# A helical minibinder against SdhE

The target is the FAD assembly factor SdhE from an unclassified Sandarakinorhabdus, possibly a single domain of it: MSHDHRLRRLNFRAWHRGTKEADLLIGGFATRYAAGWNDAELRWFEAILDEQDVDVMGWAFGTIAVPPAFQGPLMDDLKKLDYVAVAMR

The starting binder has 71 residues: SRERRRFLRALDELEREVENDPSISPSTKRPIRRFIRFFRKQAKTMDDRGFDVFFRFLRFFRFLLRLRRRR

Here is the predicted structure of the unmutated complex.
Amino acid sequence: MSHDHRLRRLNFRAWHRGTKEADLLIGGFATRYAAGWNDAELRWFEAILDEQDVDVMGWAFGTIAVPPAFQGPLMDDLKKLDYVAVAMR
Amino acid sequence: SRERRRFLRALDELEREVENDPSISPSTKRPIRRFIRFFRKQAKTMDDRGFDVFFRFLRFFRFLLRLRRRR
């Protein structure tokens, strides 16, 4: 699977979570950051997409402790939330 | 606008509830304050149509806080 095909697929998954708020948070994050990701970062995000939206959004808002497996610079970016307002424009 | 004022009042209410609740630890209050600060800033410039989405985020955030407390 090509890098571009992988990016298109993850972007589709990110924007089709089933609620508007989850779409904007998870999809907006992918739109903002995914083009620059390497394979390890893509694997990290694909693992995020397999988690429950309740958990992912709780990590982003800081109301749920982040499991060690997901901690790191991309999680720090997710917590910024600044991509949400951009995605809404 | 009416929706902006309504949303800002809802954030003020959340802030009062959190600051007045002794059962909420300092480590839990920090992300709540960050949430409030972020959305208060966005609400000042958001188009009136965007407030439906902002209220969805607020309702979901409150759900997460209750879920953590009641586990």

All structures and binding effects described here come from computation, and none is an experimental observation.

The site has a hydrophobic center formed by target Leu24, Leu25, Met57, Phe61, Leu81, Val84 and Met88. Beside it lie the target's charged Lys20 and Glu21 and its Gly62–Ile64 loop. Binder helix 2 runs from target Gly62 toward Ala85, while helix 3 returns from target Met88 toward Val54 and Thr63. Each mutant is built on and compared with the parent sequence, meaning the best design so far.

## The hydrophobic center and its rim

The first mutant combines p.Phe35Val and p.Val53Asp. Binder Phe35 lies against target Phe61, and Val53 against target Leu24 and Met88. Together the replacements are expected to help, and both enter the parent sequence. Val35 still reaches target Phe61. Asp53 keeps the valine's neighbors and adds a salt bridge to target Lys20, although binder Arg56 loses its bridge to target Glu21. The new charge pair is a plausible source of the gain, but neither replacement is tested alone.

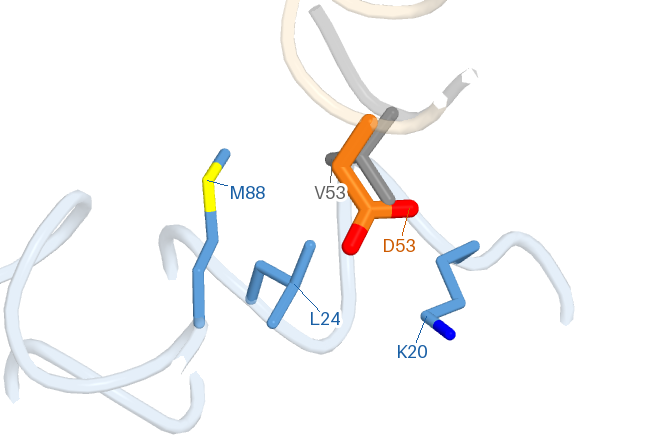
Binder p.Val53Asp, with the old side chain in gray, the new one in orange, and target Lys20, Leu24 and Met88 in blue. Dashes in these pictures mark polar contacts in a single prediction; the text follows the consensus of the predictions, so the two can differ.

In helix 2, p.Phe38Tyr adds a hydroxyl to a ring that rests on target Leu81 and Asp82. It is predicted to be harmless, with no clear gain, so the parent sequence stands. Tyr38 stays against Leu81 and hydrogen-bonds to its backbone, but no longer touches Asp82. The bond may only repay the cost of taking the hydroxyl out of water.

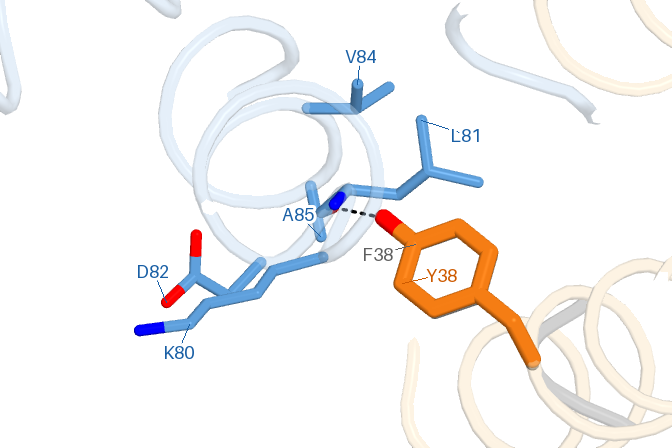
Binder p.Phe38Tyr beside target Lys80, Leu81, Asp82, Val84 and Ala85.

## The target loops around Gly62 and Leu81

The next mutant carries p.Pro31Arg and p.Leu65Lys. Binder Pro31 sits against target Gly62, while Leu65 just grazes target Thr63. The pair is predicted to destabilize the complex severely and is dropped. No reliable binding arrangement emerges. Long, positively charged side chains may be poorly accommodated by this loop, though either replacement could be responsible.

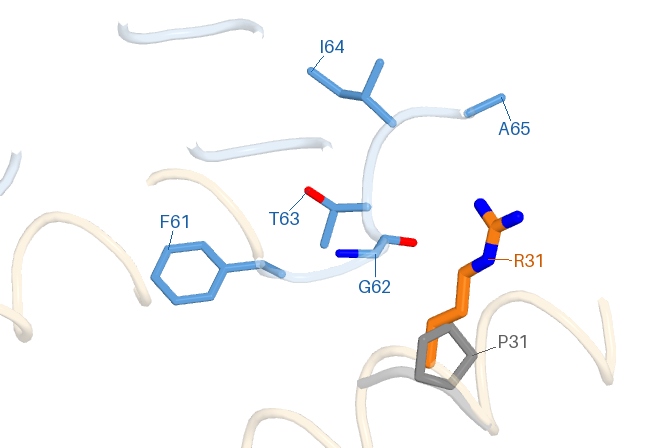
Binder p.Pro31Arg, overlaid on the parent pose, near target Phe61, Gly62 and Thr63.

Another pairing, p.Phe38Val with p.Leu65Thr, alters the binder ring on target Leu81 and Asp82 and the same leucine near target Thr63. This is expected to hurt badly, and neither is kept. The binder's placement becomes uncertain. Valine may be too short to reach Leu81, and both new residues are β-branched, which helices tend to disfavor. Loss of Leu65, shared with the previous mutant, is another suspect.

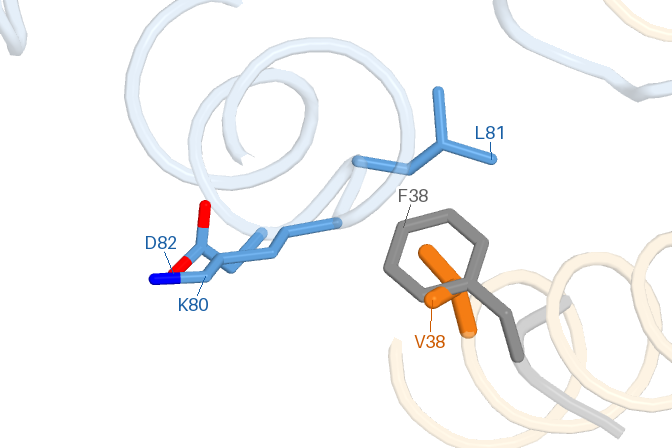
Binder p.Phe38Val with target Lys80, Leu81 and Asp82.

In helix 3, p.Leu64Tyr replaces a leucine that leans on target Phe61. The replacement is predicted to be very harmful, so Leu64 stays. There is no dependable bound structure to inspect, but a large, rigid ring with a polar tip may not fit the space that leucine fills.

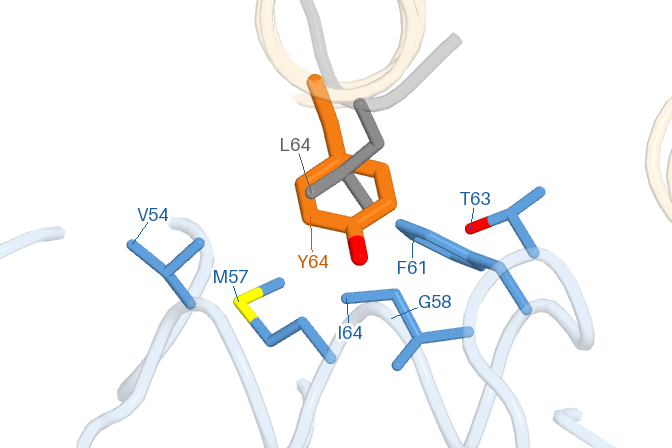
Binder p.Leu64Tyr among target Val54, Met57, Gly58, Phe61, Thr63 and Ile64.

Binder Arg34 hydrogen-bonds to the backbone of target Lys79 in the parent sequence, and p.Arg34Phe puts an aromatic ring there. Strong destabilization of the complex is predicted, and the arginine is retained. The mutant has no well-defined position on the target. Phenylalanine's side chain cannot donate a hydrogen bond, so it probably removes a polar anchor.

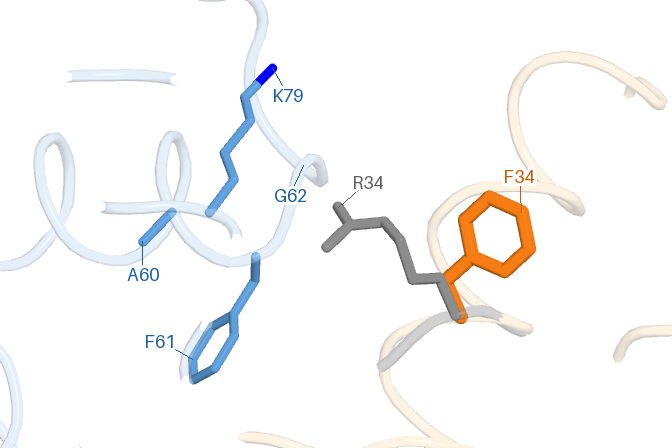
Binder p.Arg34Phe, superimposed on the parent pose, with target Ala60, Phe61, Gly62 and Lys79.

## Around target Met57 and Phe61

With p.Phe60Ala, the binder exchanges a ring touching target Val54, Met57 and Phe61 for a methyl group. This is expected neither to help nor to hurt, and the parent sequence is unchanged. Ala60 only brushes target Glu21 and Met57, while binder Leu64 gains contact with Met57. The ring apparently brings little net benefit, perhaps because its contacts come with an awkward fit.

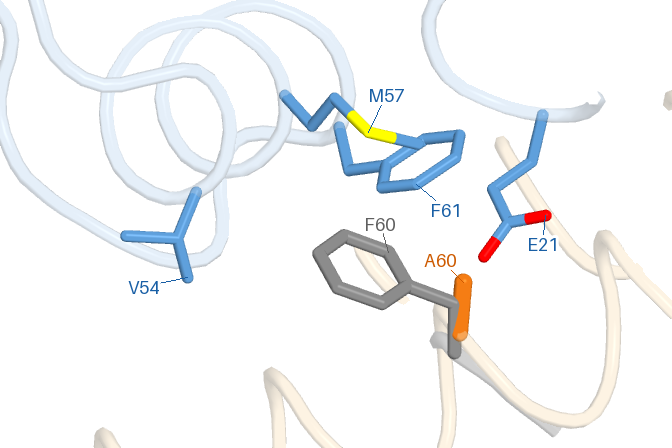
Binder p.Phe60Ala facing target Glu21, Val54, Met57 and Phe61.

Next, p.Val35Glu changes the binder valine that meets target Phe61. It is predicted to be highly harmful and is discarded. The bound arrangement cannot be trusted. Both phenylalanine and valine are accommodated here, so the likely problem is burying a charged carboxylate against a nonpolar surface.

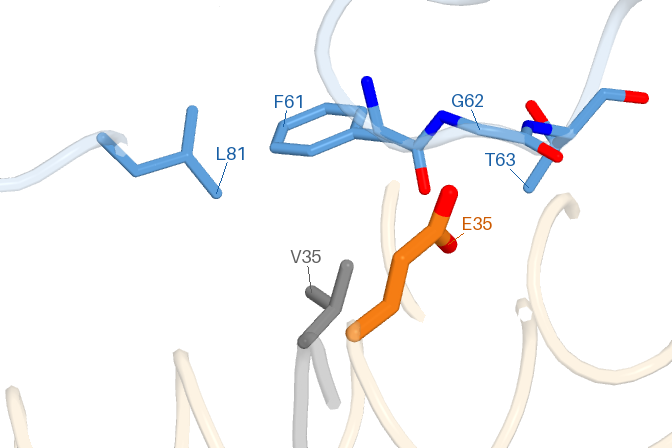
Binder p.Val35Glu, placed on the parent pose, near target Phe61, Gly62, Thr63 and Leu81.

The replacement p.Phe60Leu revisits the binder ring on target Val54, Met57 and Phe61. It is predicted to stabilize the complex greatly and joins the parent sequence. Leu60 contacts target Glu21, Met57 and Phe61. Binder Phe39 now also reaches target Phe61, and binder Leu64 gains target Met57 and Gly58. Leucine may let the helices settle more closely than phenylalanine does, while filling space that alanine leaves empty.

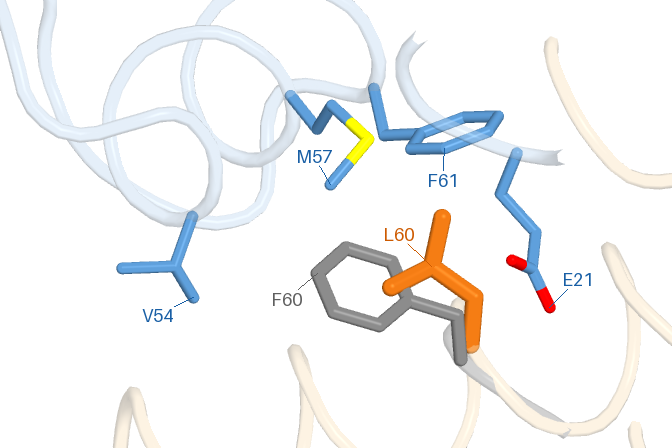
Binder p.Phe60Leu against target Glu21, Val54, Met57 and Phe61.

## The ends of helix 3

Binder Gly50 makes only glancing contact with target Met88, and p.Gly50Glu gives it an acidic side chain. The change is expected to hurt substantially, so glycine remains. No convincing complex is obtained. There may be too little room for glutamate here, although the light original contact does not settle the cause.

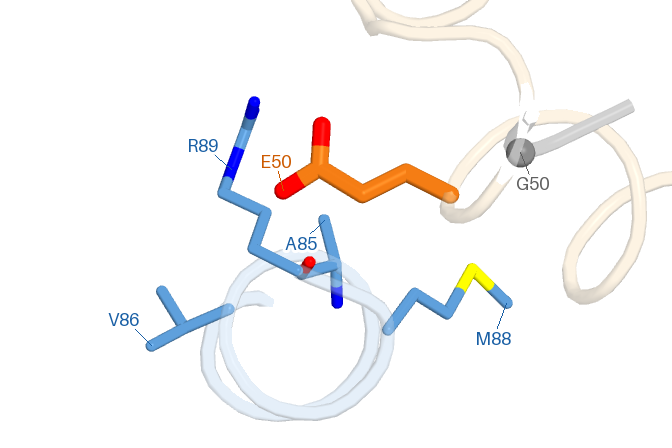
Binder p.Gly50Glu, overlaid on the parent pose, with target Ala85, Val86, Met88 and Arg89.

At the other end, p.Leu67Gln replaces a leucine that skims target Val54. This mutant is predicted to be harmful and is set aside. Gln67 makes no consistent contact with the target, suggesting that even light hydrophobic cover at this edge contributes.

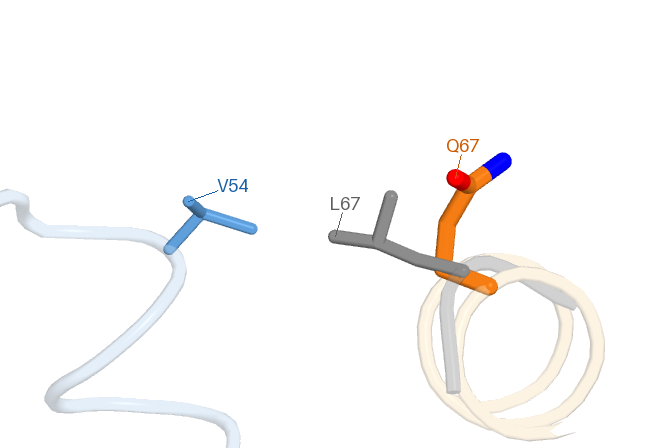
Binder p.Leu67Gln and target Val54.

## Helix 2 and the middle of helix 3

One mutant joins p.Pro31Asn to p.Gln42Val. Binder Pro31 now lightly touches target Phe61 and Gly62, and Gln42 rests on target Ala85. The combination is predicted to destabilize the complex sharply and is not adopted. With no reliable structure and two simultaneous changes, this mutant alone cannot show which is at fault.

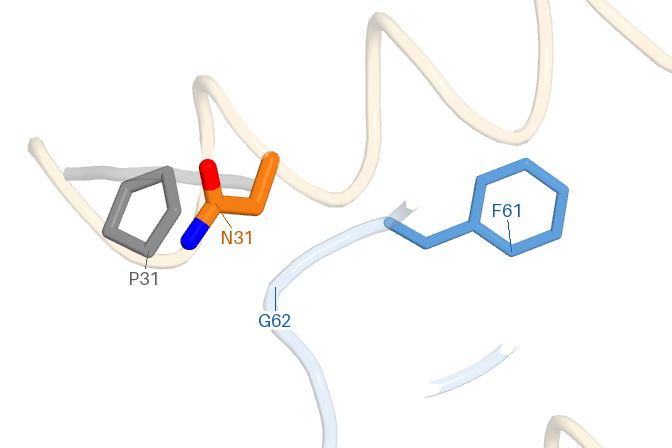
Binder p.Pro31Asn next to target Phe61 and Gly62.

The following mutant has p.Arg34Tyr and p.Phe57Asn. Binder Arg34 lies along target Lys79 and bonds to its backbone, while Phe57 nestles among target Glu21, Leu24, Leu25, Phe61, Val84 and Met88. These replacements are expected to hurt greatly, and the parent sequence stands. The binding mode is unresolved. Asparagine probably suits this largely oily pocket poorly, but the earlier p.Arg34Phe result suggests that losing the arginine could be enough.

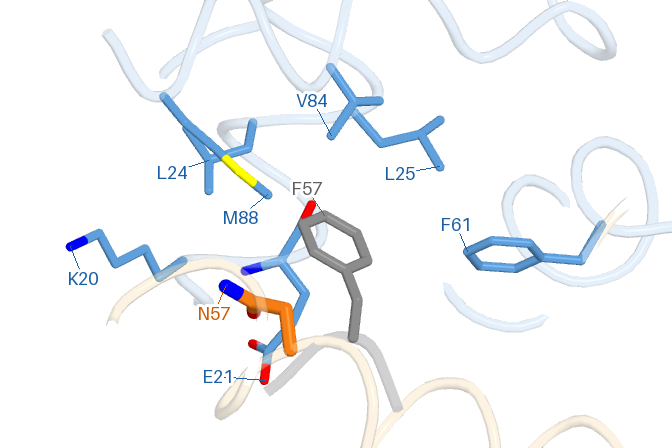
Binder p.Phe57Asn, superimposed on the parent pose, amid target Glu21, Leu24, Leu25, Phe61, Val84 and Met88.

Now p.Pro31Asn appears with p.Phe57Leu, changing the binder proline near target Phe61 and Gly62 and the ring in that same pocket. The pair is predicted to be helpful, and both are carried forward. Asn31 touches target Gly62 and hydrogen-bonds to its backbone, which proline cannot do. Leu57 keeps contact with target Glu21 and Leu25, and binder Arg56 regains its salt bridge to Glu21, though binder Met46 leaves target Ala85. The gain could reflect the new hydrogen bond, an easier hydrophobic fit, or both.

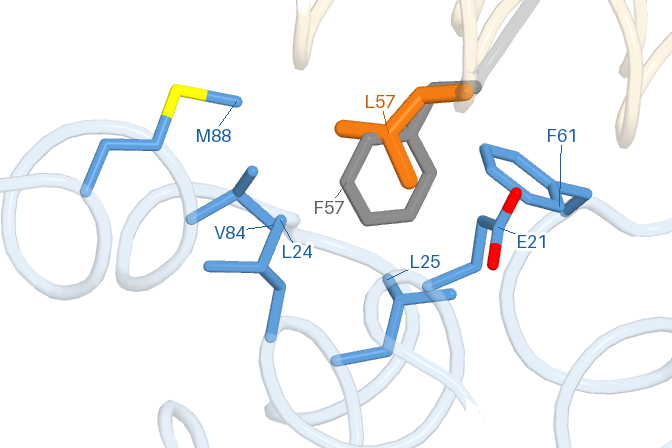
Binder p.Phe57Leu with target Glu21, Leu24, Leu25, Phe61, Val84 and Met88.

On its own, p.Gln42Val replaces a glutamine that by now only grazes target Ala85. It is predicted to be very harmful, and Gln42 is kept. Val42 sits more firmly on Ala85, yet binder Val35 loses target Leu81 and binder Leu64 loses target Thr63. The β-branched valine may disturb helix 2 or tilt the binder, trading distant contacts for a local one. It may also account for the earlier result with p.Pro31Asn and p.Gln42Val together.

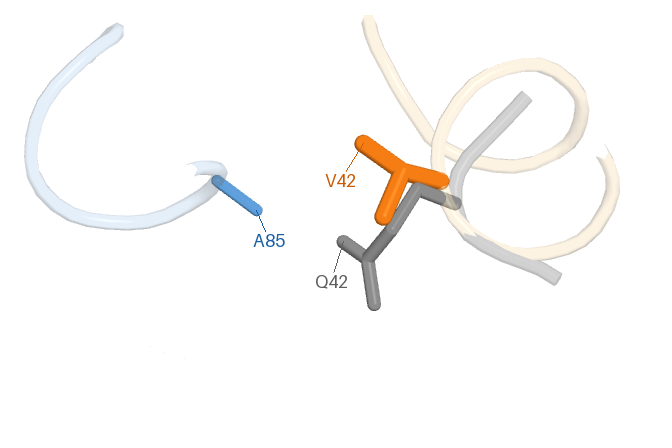
Binder p.Gln42Val beside target Ala85.

In helix 3, p.Phe61Leu replaces the binder's own Phe61, which touches target Phe61 and Thr63. This is expected to help, and the mutant becomes the parent sequence. Leu61 stays on the target ring but gives up Thr63, while binder Arg71 gains contact with target Ile64. The smaller side chain may allow the binder's C-terminal end to approach the loop.

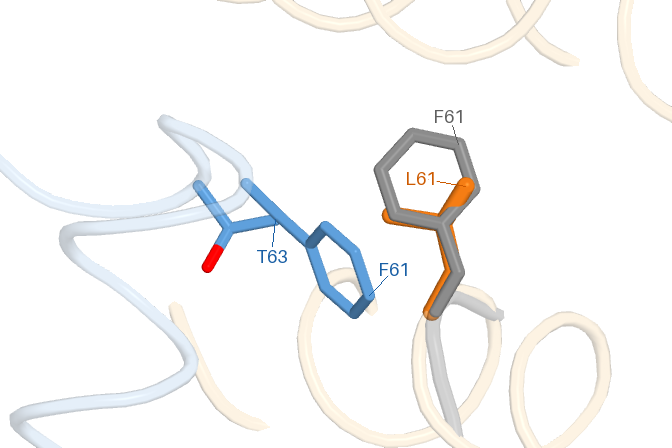
Binder p.Phe61Leu facing target Phe61 and Thr63.

## The whole interface

The best design carries p.Pro31Asn, p.Phe35Val, p.Val53Asp, p.Phe57Leu, p.Phe60Leu and p.Phe61Leu. Together they are predicted to stabilize the complex greatly relative to the start, and the interface is modelled with confidence.

Its sequence is: SRERRRFLRALDELEREVENDPSISPSTKRNIRRVIRFFRKQAKTMDDRGFDDFFRLLRLLRFLLRLRRRR

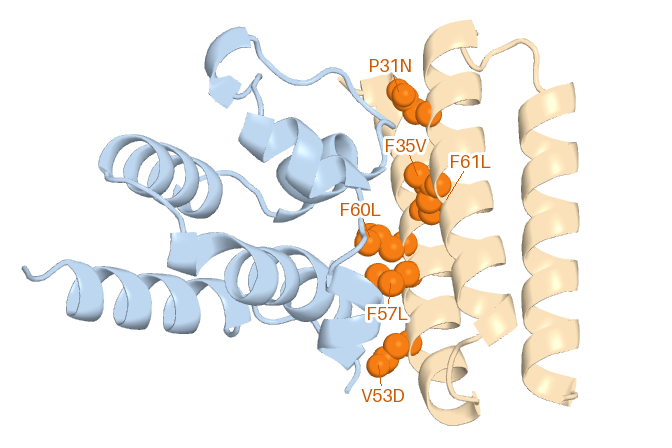
The final complex, with the target in pale blue, the binder in pale orange, and side chains that differ from the start as orange spheres.

The predictions favor a hydrophobic core of moderately sized side chains: binder Val35, Leu60, Leu61 and Leu64 around target Phe61, and binder Leu57 against target Leu25. The preference for leucine over an aromatic ring is clearest at binder positions 60, 61 and 64, each tested alone. Rings still have a place, with either phenylalanine or tyrosine at binder position 38 covering target Leu81.

Around this core, the favored design offers matched polar partners. Binder Arg34 bonds to the backbone of target Ala60 and Lys79, Asn31 bonds to that of target Gly62, and Asp53 and Arg71 pair with target Lys20 and Asp55, respectively. Support for Asn31 and Asp53 comes only from paired replacements.

In the binder, the predictions argue against glutamate at 35 or 50, an aromatic residue at 34, tyrosine at 64, valine at 42 and glutamine at 67. Less certainly, they disfavor polar residues at 57 and 65 and valine at 38. Light contact with the target does not mean a position is free to change, as binder Gln42, Gly50 and Leu67 all illustrate.